# Reading side-chain swaps in a metallophosphoesterase minibinder

The surface this binder covers is made of a short, largely hydrophobic helical stretch, several histidine-rich loops and the edge of another helix. It belongs to the target, a metallophosphoesterase from Hyphomicrobiales. The binder is a helical miniprotein of 63 residues.

Target sequence: MSTFLTADTHFGHPLMLTALNRPYSHVDEMDEAMISAWNAVVHPKDTVWHLGDFSMKHEQRRVSEIWHALNGRKHLIIGNHDVDKKGDLLPALSRLDWVSVSHFAEIKHDGQRIMLSHYAPYVWNQAHRGSYAAFGHSHGQVVGMPGTIDVGVDNQGLKPISVEEFIRQAEDSIINAQEVVNTISDRLIGLTDVWKERAKAIKQNRRRINEEEESSSSFRL

Starting binder sequence: MKERVIEIFSKYYPDYTKENLEEAFKKEEVRRNLEEYERTGSFVAFVEALLAVYKDYVEWKKQ

Predicted starting complex, target first:
Amino acid sequence: MSTFLTADTHFGHPLMLTALNRPYSHVDEMDEAMISAWNAVVHPKDTVWHLGDFSMKHEQRRVSEIWHALNGRKHLIIGNHDVDKKGDLLPALSRLDWVSVSHFAEIKHDGQRIMLSHYAPYVWNQAHRGSYAAFGHSHGQVVGMPGTIDVGVDNQGLKPISVEEFIRQAEDSIINAQEVVNTISDRLIGLTDVWKERAKAIKQNRRRINEEEESSSSFRL
Amino acid sequence: MKERVIEIFSKYYPDYTKENLEEAFKKEEVRRNLEEYERTGSFVAFVEALLAVYKDYVEWKKQ
Repeated sequence: MSTFLTADTHFGHPLMLTALNRPYSHVDEMDEAMISAWNAVVHPKDTVWHLGDFSMKHEQRRVSEIWHALNGRKHLIIGNHDVDKKGDLLPALSRLDWVSVSHFAEIKHDGQRIMLSHYAPYVWNQAHRGSYAAFGHSHGQVVGMPGTIDVGVDNQGLKPISVEEFIRQAEDSIINAQEVVNTISDRLIGLTDVWKERAKAIKQNRRRINEEEESSSSFRL
Repeated sequence: MKERVIEIFSKYYPDYTKENLEEAFKKEEVRRNLEEYERTGSFVAFVEALLAVYKDYVEWKKQ
């Protein structure tokens, strides 16, 4: 029995073909290829932690067909596209026999603690003691903190990875921590102007709301 | 940047017209992600904008 990590499969969504440059001609081809790649490494008695964004498809039958075609005992960490506007799990997902559904989890593999969440953490439980974290959401576009790895399919060759391979990647990120930190630092510096513009917009909107309230209050009660 | 969202969405959902898409762009979730994409070039914000339009499309289909 082995444990695997994955995320951001977005089964059934043709938008992923173009948006993420997934190498398939049609959504059915994508789904079939990704199911095959999953089943090539995951056996029926293995465990899989899916770190969210499984499928936004509202057609429950198709979601169920895909889910049942996938090998393994499946756990879900909730991603932002797994829920409706109220924050409830989509009906197509909630009817499936997930082993667990949670917003995050911690697992151990041969004494190694691993934090599981949909978003990349800045801090996580026992990071300073050598715990690692797996995340998704970012489609390989975010370099996480040292000791954290994007396990989403777009960063992992369109298939689940074993916990052993995740640990190797997390170890490499620690070995290369200076380069990782430099990349994060450069990205944060590049975002400074964006945050200044957001700050201006927030201040402008607050002035508009205050002016409307002052004008409206001359007619209230 | 709206043009790229229109192009991609129309490829896969041609029954959702350009007029429907322009109305969807006024919705808060779509608008915020498009604004972030325009300001930062964030690929994640672009993907999030597409998926927000898809949510609006699903609701529109139900009408």

All structures and effects here are computed predictions, with no binding measurements behind them. Each variant is compared with the parent, meaning the best design so far.

## 1. E36Y

What happens when tyrosine replaces a glutamate in binder helix 3?

Result: The variant is far less likely to bind, by the model. Binder Glu36 has no steady target contact, and the variant cannot be placed reliably, so the contacts do not explain the loss. The parent stays.

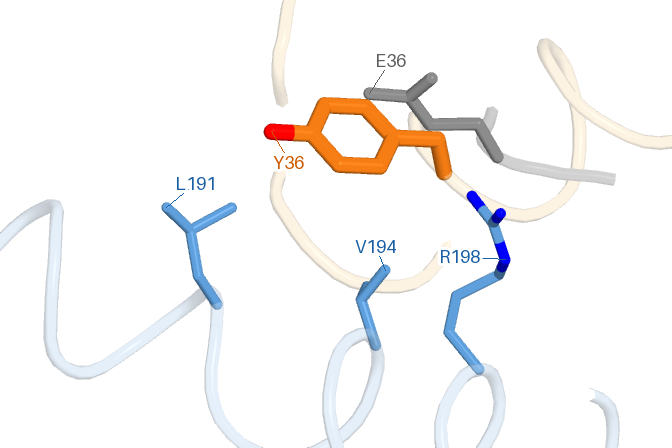
E36Y with target Leu191, Val194 and Arg198, showing the old side chain in gray, the new one in orange and target residues in blue. Dashes in these pictures mark polar contacts in a single prediction; the text follows the consensus of the predictions, so the two can differ.

## 2. Y13S+L51K

How does the binder fare with serine in the loop after helix 1 and lysine in helix 4?

Result: The pair is predicted to destabilize the complex greatly. In the parent, Tyr13 rests against target Pro14 and Leu15, while Leu51 meets target Met16, Met56 and His81. The variant has no dependable docking position. Losing a ring or putting a charge between methionines could each be responsible. Neither swap is kept.

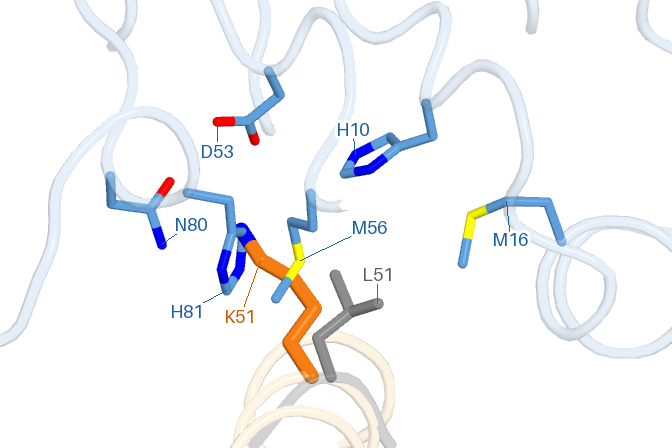
L51K, with the variant laid onto the parent's pose, near target Met16, Asp53, Met56 and His81.

## 3. F9W

What does a larger aromatic ring do in binder helix 1?

Result: It is predicted to impair binding severely. Binder Phe9 lies against target Leu15, but with tryptophan the arrangement of the complex becomes uncertain. The space may be too tight for a double ring. Phe9 remains.

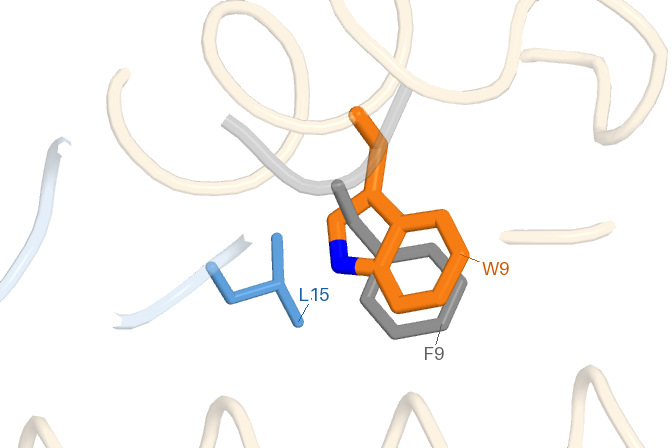
F9W beside target Leu15.

## 4. Y54W

How does tryptophan compare with tyrosine in binder helix 4?

Result: The swap is computed to be highly unfavorable. Binder Tyr54 contacts target His13 and Met56, whereas the variant finds no convincing fit. Tryptophan's broader shape or missing hydroxyl may be the cause. The parent is unchanged.

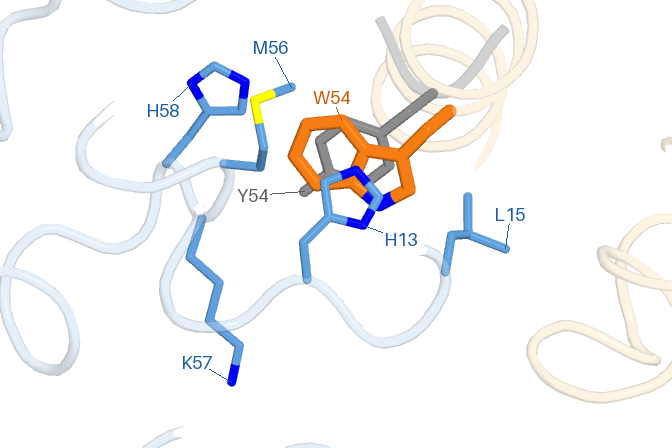
Y54W with target His13, Leu15, Met56, Lys57 and His58.

## 5. F43K

What follows when a phenylalanine in binder helix 4 becomes lysine?

Result: The variant is predicted to bind more tightly. Binder Phe43 touches target Ala19, Leu20 and Gln141, while Lys43 keeps only Gln141. Binder Val44 also gains Gln141, although binder Tyr12 and Thr40 lose target Leu15 and Val194, respectively. A flexible chain with a charged tip may suit the polar glutamine's surroundings better than a hydrophobic ring does. F43K is carried forward.

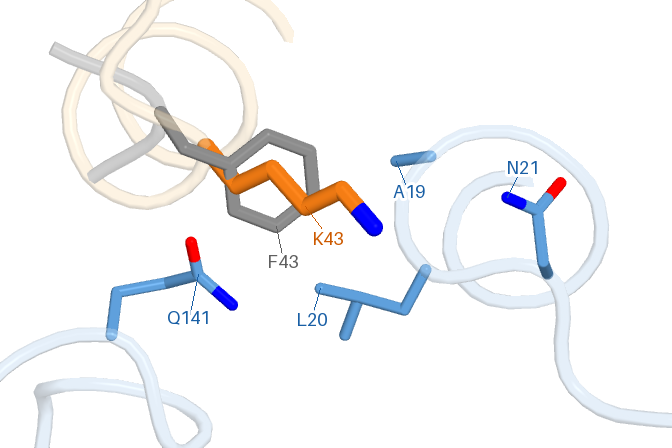
F43K with target Ala19, Leu20, Asn21 and Gln141.

## 6. L51Q+Y54V

What is the effect of placing glutamine and valine together in binder helix 4?

Result: Binding is predicted to be much weaker. The parent's Leu51 sits among target His13, Met16, Met56 and His81, and its Tyr54 touches target His13 and hydrogen-bonds to His58. No trustworthy placement emerges for the variant. Added polarity at 51 and lost reach at 54 are both plausible causes, and both swaps are dropped.

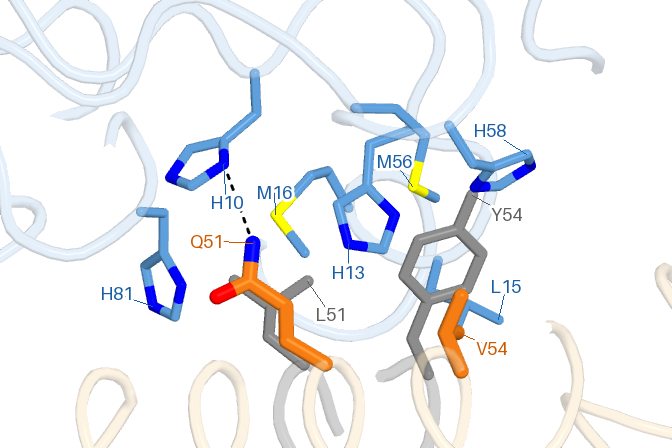
L51Q+Y54V with target His13, Met16, Met56, His58 and His81.

## 7. V47I+D56E

What if two side chains in binder helix 4 each grow by one carbon?

Result: Together they are predicted to stabilize the complex. Binder Ile47 keeps valine's contact with target Leu20 and also reaches His139. Binder position 56 makes no steady contact before or after. Elsewhere in the binder, Tyr12 regains target Leu15, Lys43 hydrogen-bonds to the backbone of target Ala19, and Phe46 loses that alanine.

Fuller packing at 47 is a reasonable explanation, but neither swap is tested alone. Both enter the new parent.

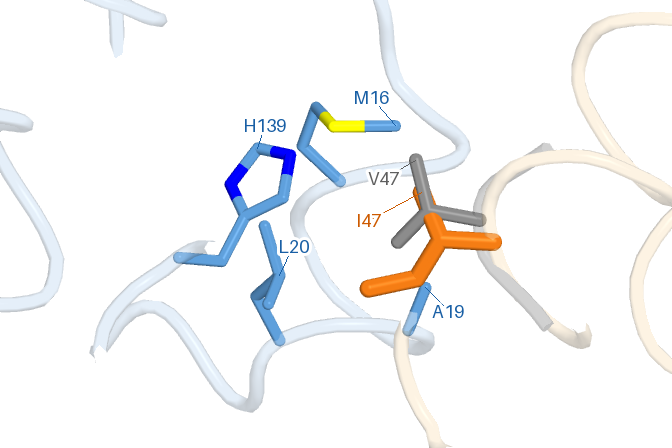
V47I with target Met16, Ala19, Leu20 and His139.

## 8. Y13V

How does valine perform in place of the binder's loop tyrosine?

Result: By the model, binding becomes far less likely. Binder Tyr13 covers target Pro14 and Leu15, but Val13 only grazes Leu15. Neighboring Tyr12 loses target Pro14, Leu17 and its hydrogen bond to Thr18, while binder Tyr54 picks up Pro14 and Leu15. This suggests that the ring at 13 both covers the target helix and holds its neighbor in place. Tyr13 stays.

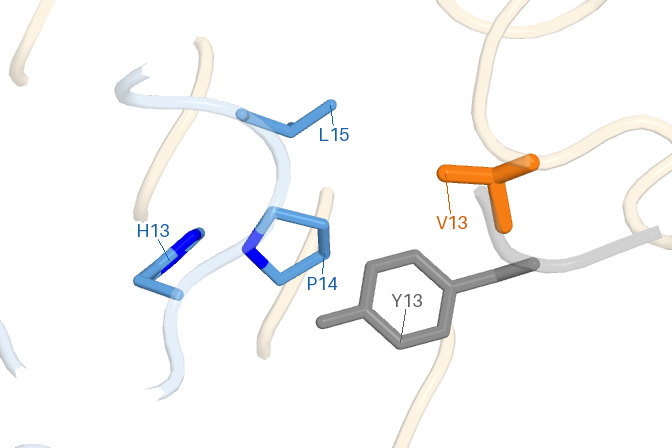
Y13V with target His13, Pro14 and Leu15.

## 9. L50F+Y54S

What comes of adding a ring at one position in binder helix 4 and removing one a turn away?

Result: The combination is computed to be strongly unfavorable. In the parent, Leu50 meets target Leu15, and Tyr54 lies against target His13 and Met56 while hydrogen-bonding to His58. The variant's position on the target is unresolved, and possible crowding at 50 cannot be separated from lost contact at 54. The parent stands.

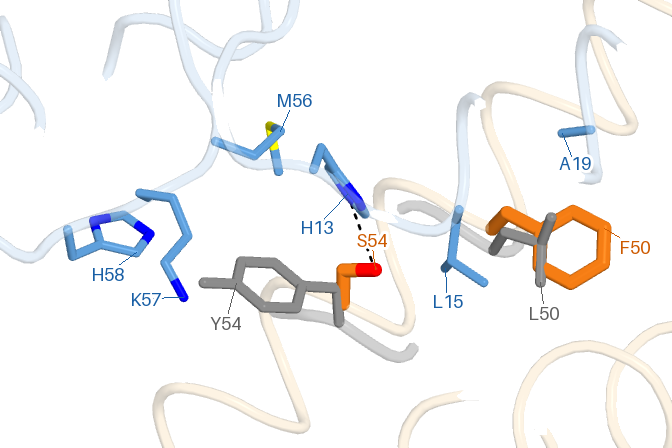
L50F+Y54S with target His13, Leu15, Ala19, Met56 and His58.

## 10. Y12I+Y13T

What happens when the adjacent tyrosines at the end of binder helix 1 become smaller, branched residues?

Result: The variant is predicted to bind more weakly. Binder Ile12 still touches target Pro14, Leu15 and Thr18, but loses Leu17 and, lacking a hydroxyl, the hydrogen bond to Thr18. Binder Thr13 makes no lasting contact. Among other shifts, binder Leu51 loses target Met56, and binder Glu48 comes near the like charge of target Asp53.

The shorter side chains probably cover the target helix less well, although the contacts do not explain why the penalty is milder than for Y13V. Both tyrosines are retained.

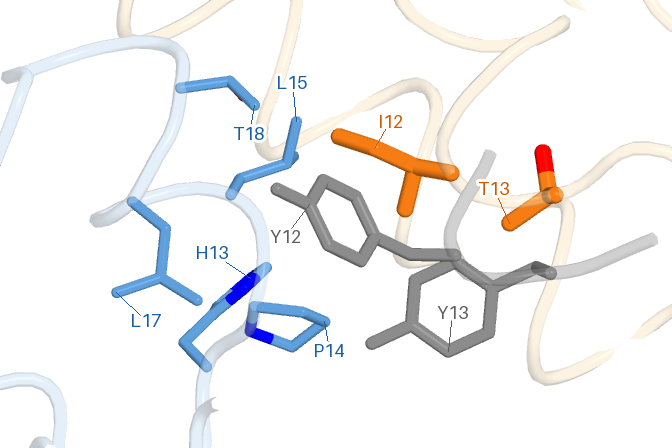
Y12I+Y13T with target His13, Pro14, Leu15, Leu17 and Thr18.

## 11. F46L

How does leucine compare with phenylalanine at this position in binder helix 4?

Result: Leucine is predicted to improve binding. The parent's Phe46 has no steady target contact, whereas Leu46 settles against target Ala19. Binder Ile47 also gains target Met16, though binder Lys43 loses its hydrogen bond to the Ala19 backbone. The smaller hydrophobic side chain may let the two helices fit together more closely. This variant becomes the parent.

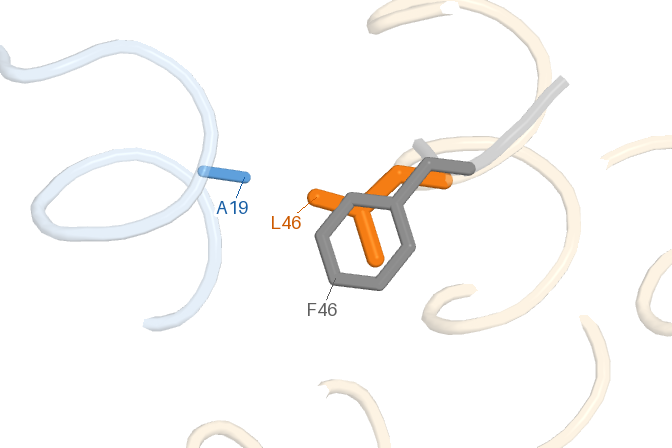
F46L beside target Ala19.

## 12. R4Y+L46F

What does a tyrosine in binder helix 1 do alongside a return to phenylalanine at 46?

Result: The pair is predicted to destabilize the complex. Binder position 4 only brushes target Thr18 with either side chain. Binder Phe46 gives up target Ala19, Ile47 loses target Met16, and Tyr12 loses its packing against target Leu15 and Thr18. Undoing F46L probably contributes, given variant 11, while the effect of R4Y alone is unknown. Neither is kept.

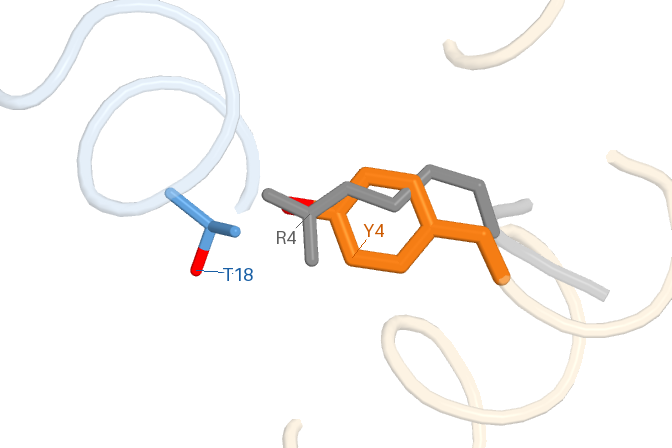
R4Y beside target Thr18.

## 13. E48L

What if a glutamate in binder helix 4 becomes hydrophobic?

Result: The swap is computed to be unfavorable. Binder Glu48 hydrogen-bonds to target Asn80 and His81, whereas Leu48 only skims these residues and His137. Binder Tyr54 gains a hydrogen bond to the backbone of target His58, apparently too little to compensate. This polar patch seems to need a hydrogen-bonding partner, and Glu48 remains.

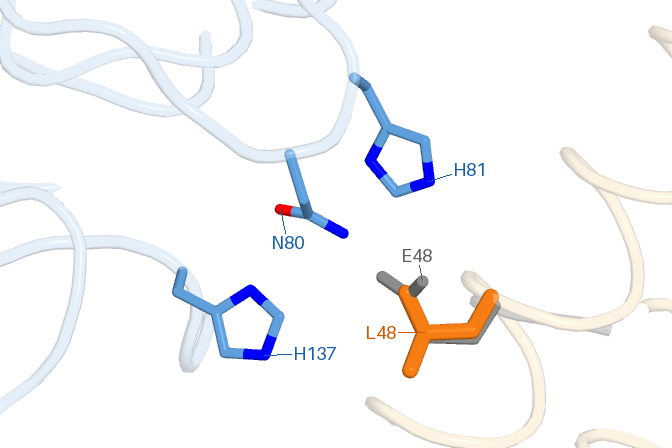
E48L with target Asn80, His81 and His137.

## 14. R39D+I47Y

How does a charge reversal in binder helix 3 combine with a tyrosine in helix 4?

Result: The variant is predicted to bind far more weakly. Binder Arg39 leans on target Val194, which Asp39 scarcely reaches. Binder Tyr47 keeps target His139 and hydrogen-bonds to it, but loses isoleucine's contacts with target Met16 and Leu20. Lost nonpolar packing at either position could account for the outcome. The parent is retained.

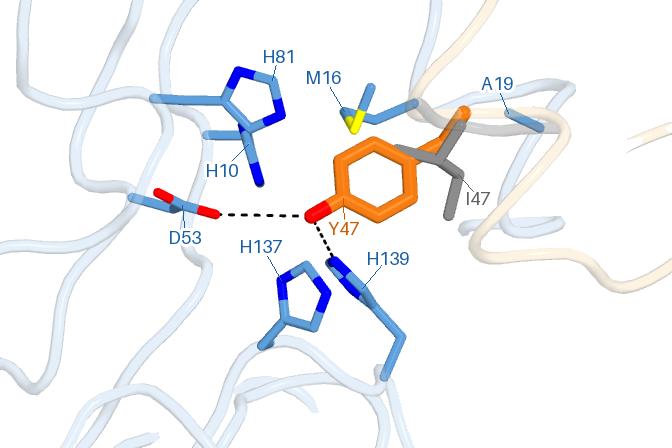
I47Y with target His10, Met16, Asp53, His81, His137 and His139.

## 15. T40L

What does leucine do in place of a threonine in binder helix 3?

Result: Predicted binding is essentially unchanged. Binder Leu40 makes fuller contact with target Val194 than threonine does, and binder Tyr54 gains a hydrogen bond to the backbone of target His58. Added contacts evidently need not add predicted stability. The parent keeps Thr40.

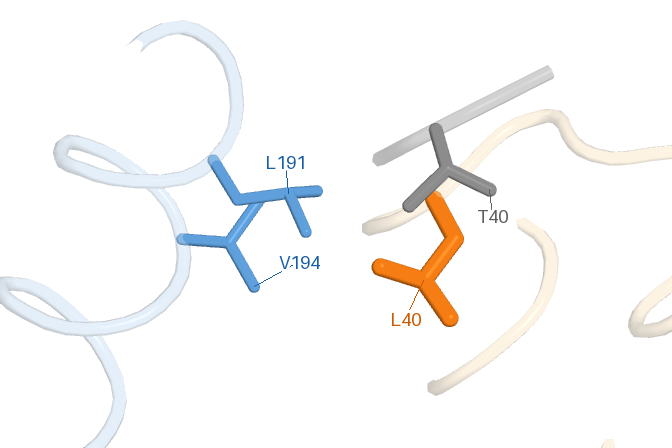
T40L with target Leu191 and Val194.

## 16. Y13L

How does leucine perform in place of the binder's loop tyrosine?

Result: It is predicted to impair binding greatly. The parent's Tyr13 lies over target Pro14 and Leu15, while the variant cannot be docked with confidence. Taken with Y13V, this suggests that hydrophobicity alone is insufficient, perhaps because a flat ring fits proline especially well. The swap is dropped.

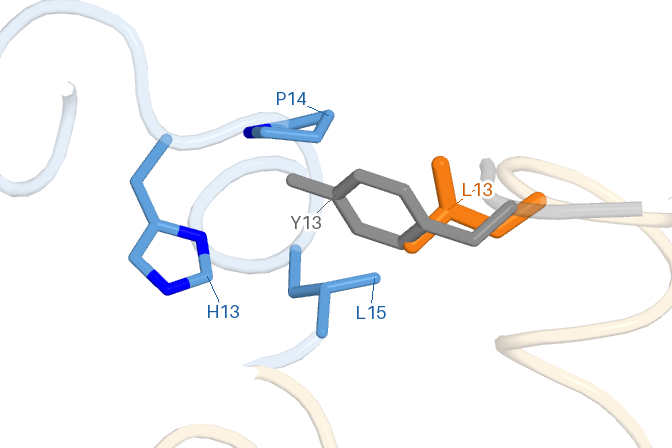
Y13L with target His13, Pro14 and Leu15.

## 17. I47H

What happens when histidine replaces the isoleucine in binder helix 4?

Result: The variant is much less likely to bind, by the model. Binder His47 touches target His10, Met16 and His139 and hydrogen-bonds to His139, but loses Leu20. As with Tyr47, the new bond probably cannot repay the cost of putting a polar group where an aliphatic chain fits. Ile47 stays.

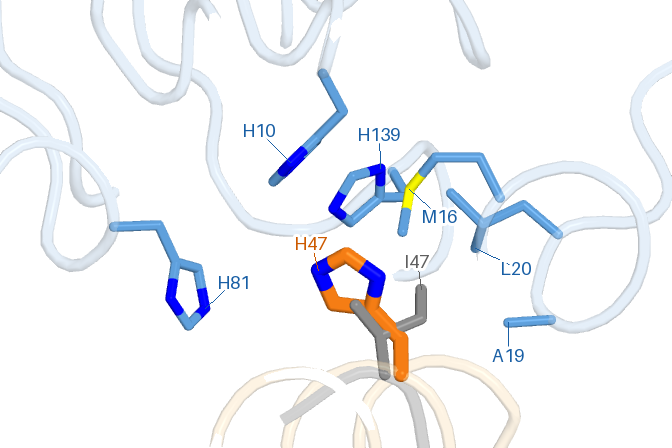
I47H with target His10, Met16, Leu20 and His139.

## The best design

The best design is variant 11, which carries F43K+F46L+V47I+D56E. It is predicted to bind far more tightly than the start, and its interface is modelled with confidence.

Final binder sequence: MKERVIEIFSKYYPDYTKENLEEAFKKEEVRRNLEEYERTGSKVALIEALLAVYKEYVEWKKQ

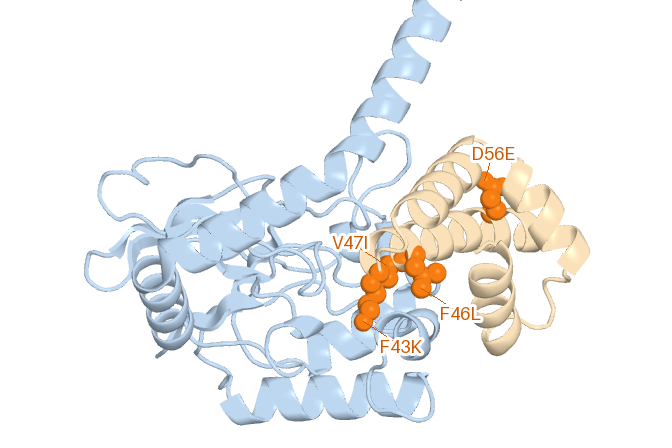
The whole final complex, with the target in pale blue, the binder in pale orange and side chains that differ from the start as orange spheres.

## What this target wants from a binder

Along the target helix from Pro14 to Thr18, the predictions favor the binder's aromatic cluster of Phe9, Tyr12 and Tyr13. The evidence is clearest for Tyr13, where valine and leucine each carry a large predicted penalty. Against target Met16, Ala19 and Leu20, they favor medium-sized aliphatic side chains, binder Leu46 and Ile47.

At the target's loops, the model prefers binder Lys43 to phenylalanine beside target Gln141, and a hydrogen-bonding binder Glu48 at target Asn80 and His81. It also favors keeping binder Leu51 and Tyr54 around target His13 and Met56, although Leu51 is changed only in pairs. Binder position 40 accepts threonine or leucine about equally.

In the binder, the predictions argue against tryptophan at 9 or 54, removing the ring at 13, phenylalanine at 46, polar rings at 47 and leucine at 48. They favor matching each patch in size and polarity over simply adding bulk or hydrogen bonds.